# Designing a nanobody against a phage tail assembly chaperone

The target is the Betaproteobacteria phage tail assembly chaperone protein (E, or 41 or 14), or possibly one domain of it.

Target sequence: MKTYTLSFPVNAPDGGTITELTLRRLKAKEMKAVDLSPADGKVGGILKYVAIMSNVPLAVMDELDAADALQIVGEAADFLAPGTGATPSS

Starting nanobody, numbered sequentially along the chain: QVKLQESGGGLVQPGESLTLSCAVSVRGFKLLDVGWYRQAPGKQREMVASILLNIGEEYLDSVKGRFTVSRDNTKNTVKLQMNSLKPEDTAIYYCNAFVFHRGEVEDYWGQGTQVTVSS

All structures and binding effects here are computed, not measured, and may be mistaken.

## CDR2 and the target's L36 loop

Which way does L52V+G103Y shift affinity? Neither way; it is likely about unchanged. In CDR2, the shorter valine keeps target L36 and Y49 but gives up G45 and I46. In CDR3, tyrosine rests against target Q71, which glycine only grazed. The starting design remains the reference.

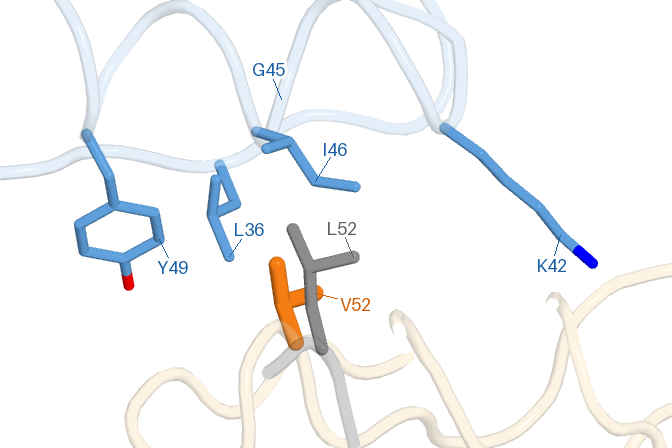
L52V near target L36, I46 and Y49, with the old side chain gray, the new one orange and target residues blue. Dashes in these pictures mark polar contacts in a single prediction; the discussion ignores those that don't recur across predictions.

How would you describe the impact of L52V+E58N on binding? Positive, most likely. Valine now reaches target I46 as well as L36 and Y49. In CDR2, N58 keeps glutamate's contacts with target S37 and P38, adds L36, and hydrogen-bonds to the S37 backbone. A neutral amide plausibly suits this loop, though the edits are not tested separately. Both enter the reference.

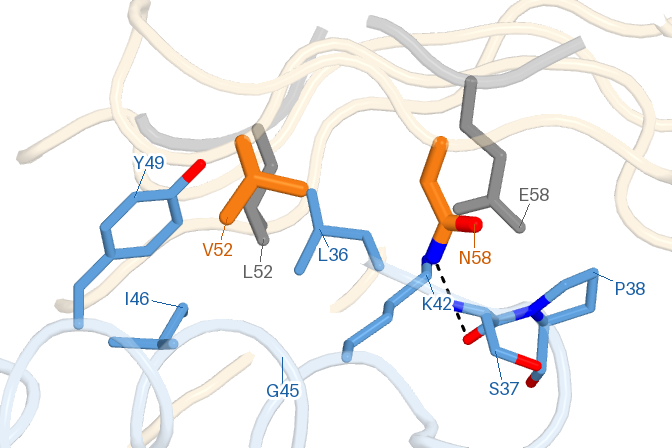
L52V+E58N beside target L36, S37, P38, I46 and Y49.

## Around target K42 and P38

What would you expect E57G+F98L to do to binding strength? Probably weaken it. CDR2 position 57 only brushes target L36 either way. In CDR3, F98 lies against helical target residues K42 and V43, whereas leucine reaches only K42; binder N58 also loses target P38. The smaller side chain or a floppier CDR2 could be responsible.

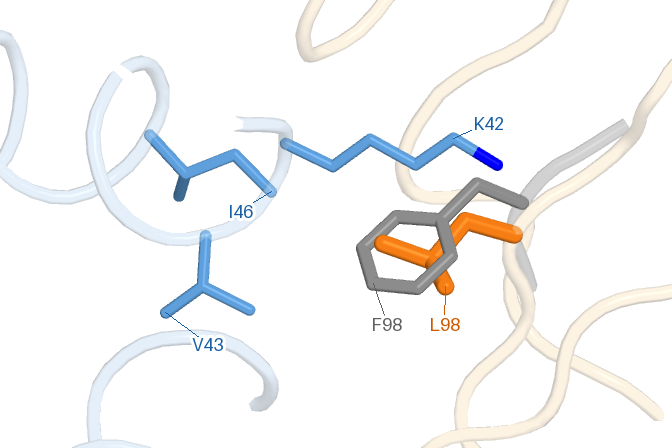
F98L beside target K42, V43 and I46.

Is N58I+D107N good or bad for binding? Bad, the prediction says. Isoleucine still covers target L36, S37 and P38, but loses the backbone hydrogen bond. In CDR3, the salt bridge from D107 to target K42 becomes a neutral hydrogen bond. Binder D33 forms its own bridge to that lysine, apparently without making up the difference.

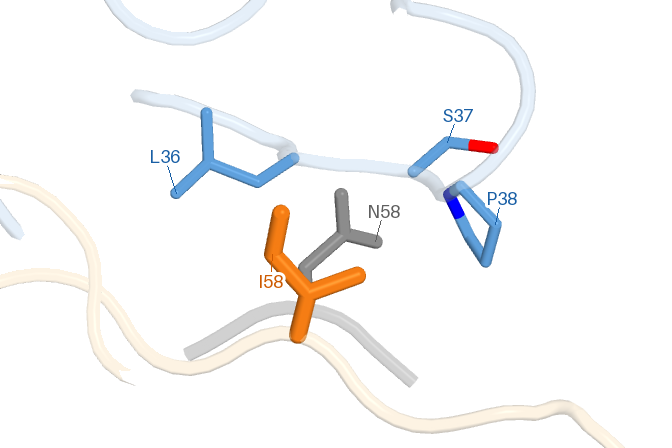
N58I against target L36, S37 and P38.

How does F98Q+F100T affect complex formation? It is predicted to be strongly disfavoured. These CDR3 rings cover target K42, V43 and G74, and with smaller polar replacements no reliable bound arrangement emerges. Lost hydrophobic surface is a reasonable guess at the cause.

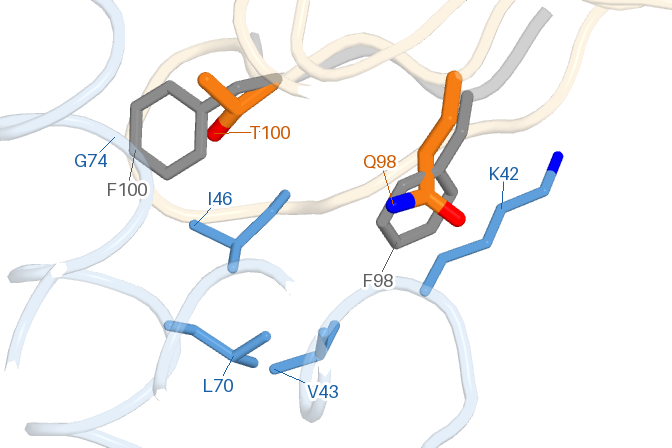
F98Q+F100T near target K42, V43 and G74.

In which direction does N96R move affinity? Downward; it likely drops sharply. N96, at the base of CDR3, hydrogen-bonds to target K42. Arginine would put a long, positive side chain beside a positive lysine, which may explain why the complex cannot be modelled with confidence.

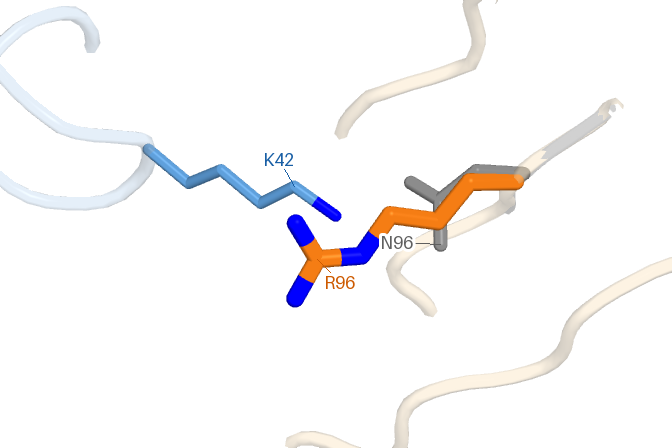
N96R, laid onto the reference's pose, beside target K42.

What is the impact of N96I at the same position? Negative, most likely, though less severe. Isoleucine cannot hydrogen-bond to target K42 and finds no lasting contact. The nanobody shifts, parting framework Y37 from target K42 and CDR2's I55 from target Y49. Both replacements suggest that this spot needs a small hydrogen-bond acceptor.

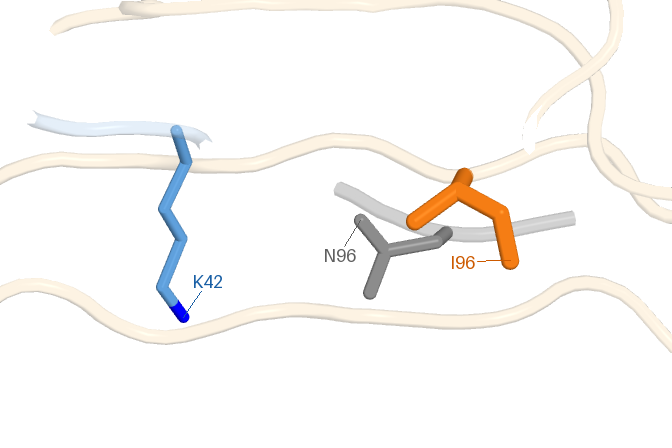
N96I beside target K42.

## The three CDRs along the target's helices

What might D33T+F100M do to the strength of binding? Probably strengthen it. In CDR1, the reference's D33 only skims target K42, and threonine skims both K42 and I46. Methionine takes over phenylalanine's place on target G74, so a ring is not essential there. These small contact changes do not explain the gain. Both edits are kept.

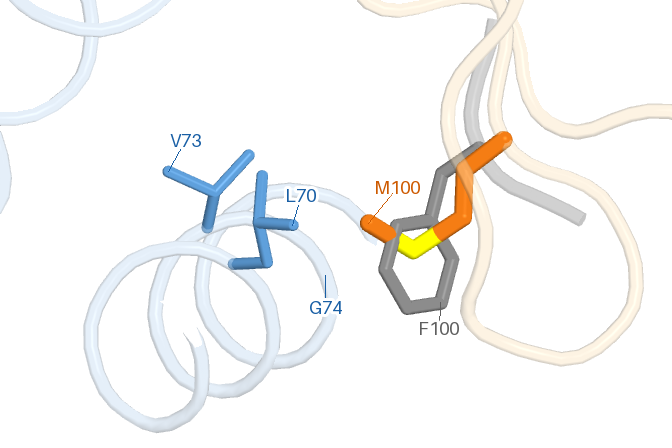
F100M near target L70, V73 and G74.

Good or bad for binding: T33V+I55H? Good, by prediction. Valine swaps threonine's hydroxyl for a methyl and settles against target K42, whose long stem is hydrophobic. In CDR2, histidine keeps target M31, lets go of Y49, and hydrogen-bonds to the L80 backbone, which isoleucine's side chain cannot do. Either edit may help, and both join the reference.

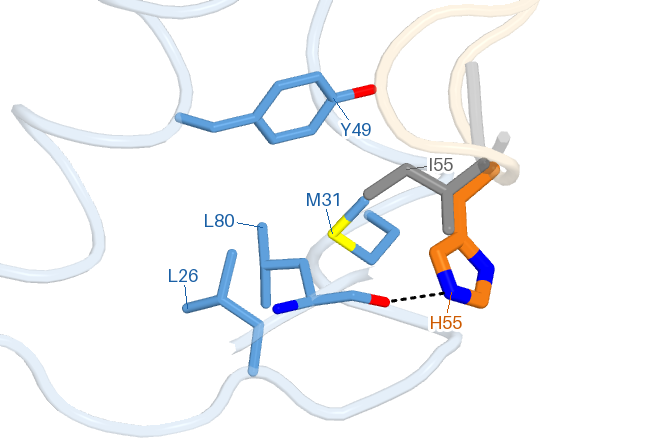
I55H among target M31, Y49 and L80.

What does L32Y+L53F mean for complex formation? It is predicted to be heavily disfavoured. CDR1's L32 sits on target I46 and V73, and CDR2's L53 on target I46, A77 and L80. With aromatic replacements, no trustworthy binding mode appears, perhaps because this hydrophobic surface between helices leaves little room for rings.

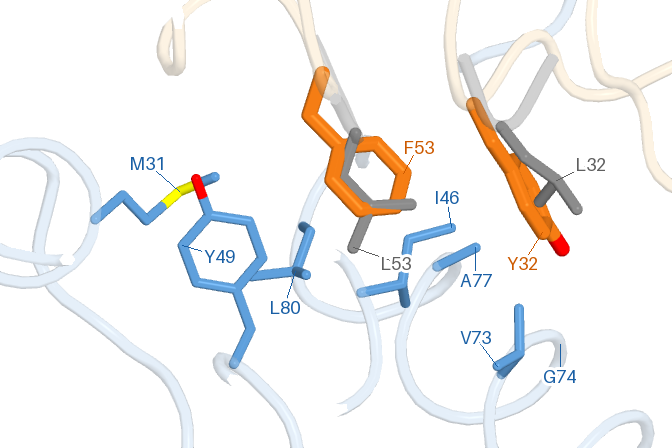
L32Y+L53F near target I46, V73, A77 and L80.

Which way does affinity go with V52A+N54S? Downward; it likely falls a long way. Binder V52 contacts target L36, I46 and Y49, while N54, also in CDR2, just grazes target A81. The model cannot place the edited nanobody convincingly. Alanine may be too short to fill valine's space, but serine's part is not isolated.

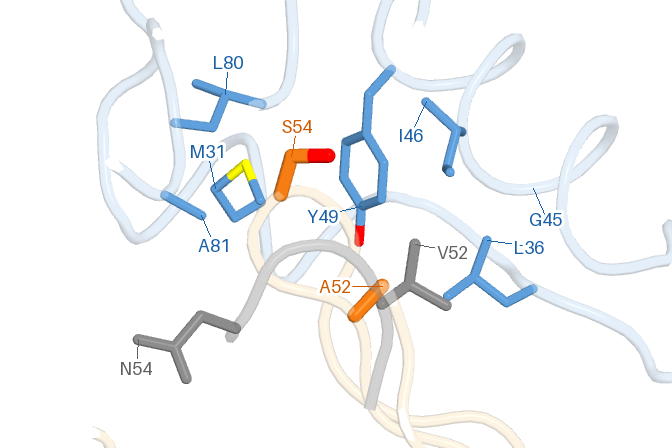
V52A+N54S, laid onto the reference's pose, near target L36, I46, Y49 and A81.

How would you describe the effect of the CDR1 edits R27W+L32F? Strongly negative, most likely. R27 has only a glancing contact with target G85, whereas L32 lies on target I46 and V73. No dependable complex results. A ring at binder position 32 again looks unwelcome, although both attempts include another edit.

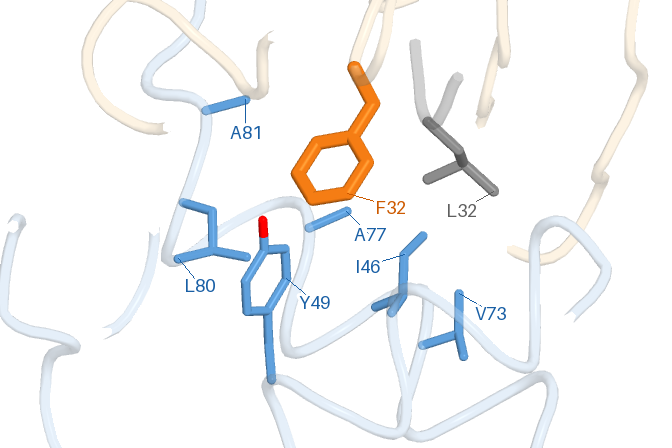
L32F near target I46, V73 and A77.

## CDR2 and neighbouring contacts

What, if anything, should N54T do to binding strength? Probably strengthen it. Threonine sits against A81 in a target loop, which asparagine hardly reached; its methyl group plausibly suits the small nonpolar alanine. The nanobody also shifts: K30 gains packing on target D78, V33 reaches target I46, and L53 trades target L80 for M31. This design becomes the reference.

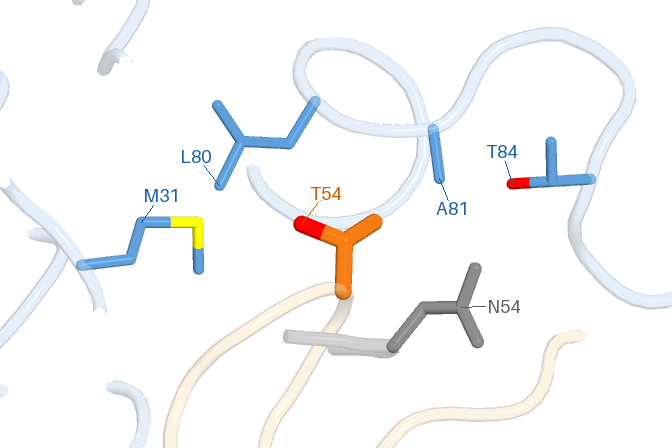
N54T near target M31, L80 and A81.

Would E57Y+N58Y be good or bad for binding? Neither, as predicted. Y57 gains a contact with target K32. Y58 covers target L36, S37 and P38 without asparagine's backbone hydrogen bond, and binder V33 and V52 both lose target I46. Gains and losses may cancel, and the reference stands.

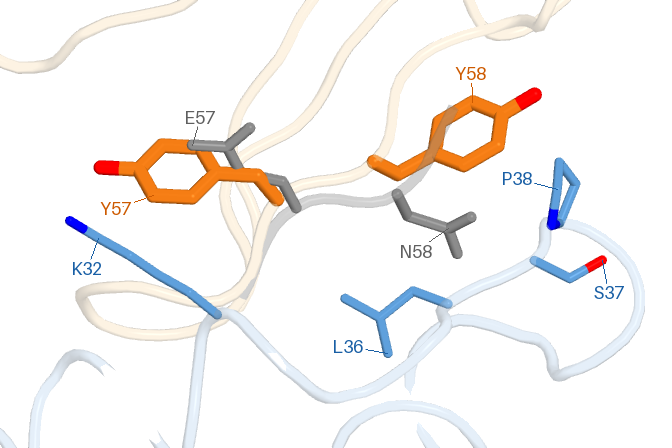
E57Y+N58Y beside target K32, L36, S37 and P38.

How does complex formation fare with Y59W+F98H? It is predicted to be greatly disfavoured. Y59, in CDR2, merely brushes target P38, while histidine puts a smaller, more polar ring where F98 covers target K42 and V43. The bound position becomes uncertain. Every replacement of F98 accompanies a predicted loss, though none is tested alone.

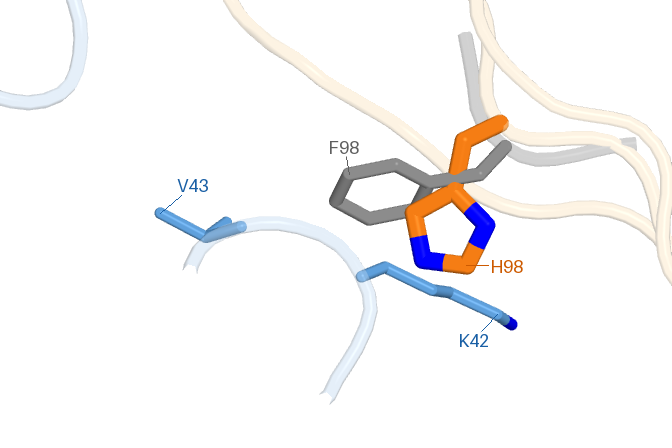
F98H, laid onto the reference's pose, beside target K42 and V43.

In which direction does F29L+L53Y shift affinity? Downward; it likely drops steeply. CDR1 position 29 loses its faint touch on target G85. Y53 keeps leucine's contacts, adds target L80 and A81, and hydrogen-bonds to the V73 backbone. Yet binder K30 loses its packing on target D78, and Y37 its hydrogen bond to target K42. The ring may gain its contacts by displacing others, or F29 may help shape CDR1.

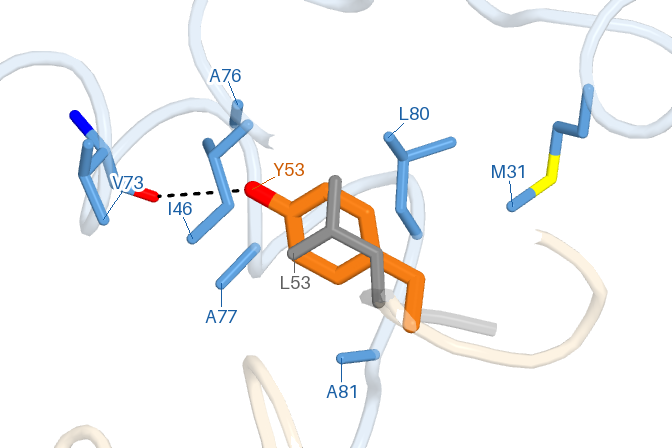
L53Y among target M31, I46, V73, A77, L80 and A81.

What impact does H55L have on binding? A negative one, most likely. In the current reference, histidine lies against helical target residues A28, M31 and K32. Leucine keeps A28 and M31 but misses K32, suggesting that the flat, polar ring fits this patch better.

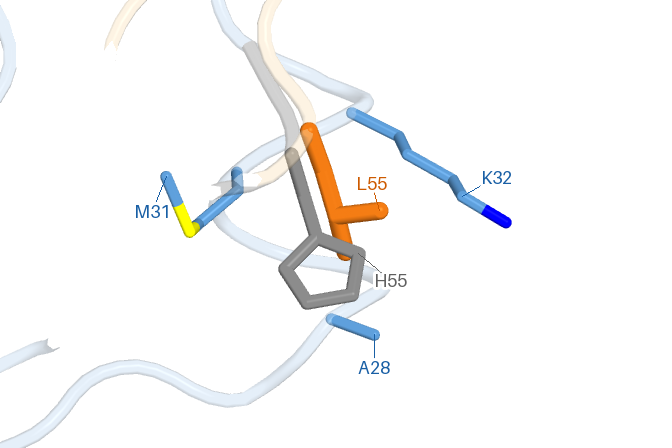
H55L beside target A28, M31 and K32.

## What this target wants from a binder

The best design is the reference reached with N54T. It carries D33V+L52V+N54T+I55H+E58N+F100M, has a confidently modelled interface, and is predicted to bind far better than the start.

Final sequence: QVKLQESGGGLVQPGESLTLSCAVSVRGFKLLVVGWYRQAPGKQREMVASIVLTHGENYLDSVKGRFTVSRDNTKNTVKLQMNSLKPEDTAIYYCNAFVMHRGEVEDYWGQGTQVTVSS

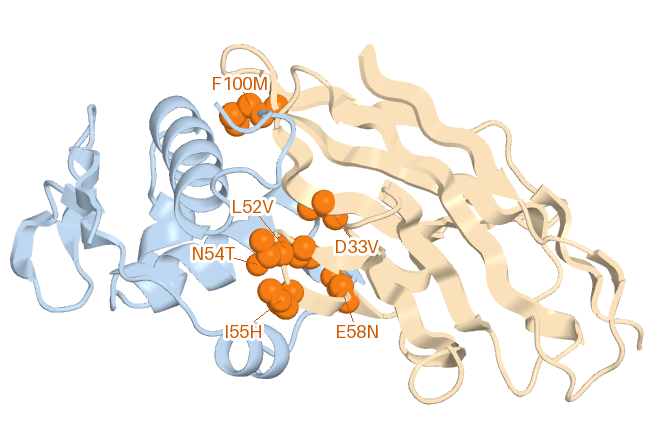
The whole final complex, with the target pale blue, the nanobody pale orange and the side chains that differ from the start as orange spheres.

The predictions favor aliphatic side chains around target I46: binder L32, V33, V52 and L53. Beside them, F98 covers target K42 and V43, while M100 and V105 rest on target G74 and L70.

They also favor well-placed polar partners. Target K42 takes hydrogen bonds from binder Y37 and N96 and a salt bridge from D107, and target D78 pairs with binder K30. In CDR2, threonine at 54 suits target A81, histidine at 55 suits the helix around target M31, and asparagine at 58 bonds to the target's S37 backbone.

The clearest thing to avoid is a positive or purely hydrophobic replacement for binder N96. Paired edits also caution against rings at binder positions 32 and 53, alanine at 52, and smaller or more polar residues at 98. Extra contacts at one position do not by themselves mean better predicted binding.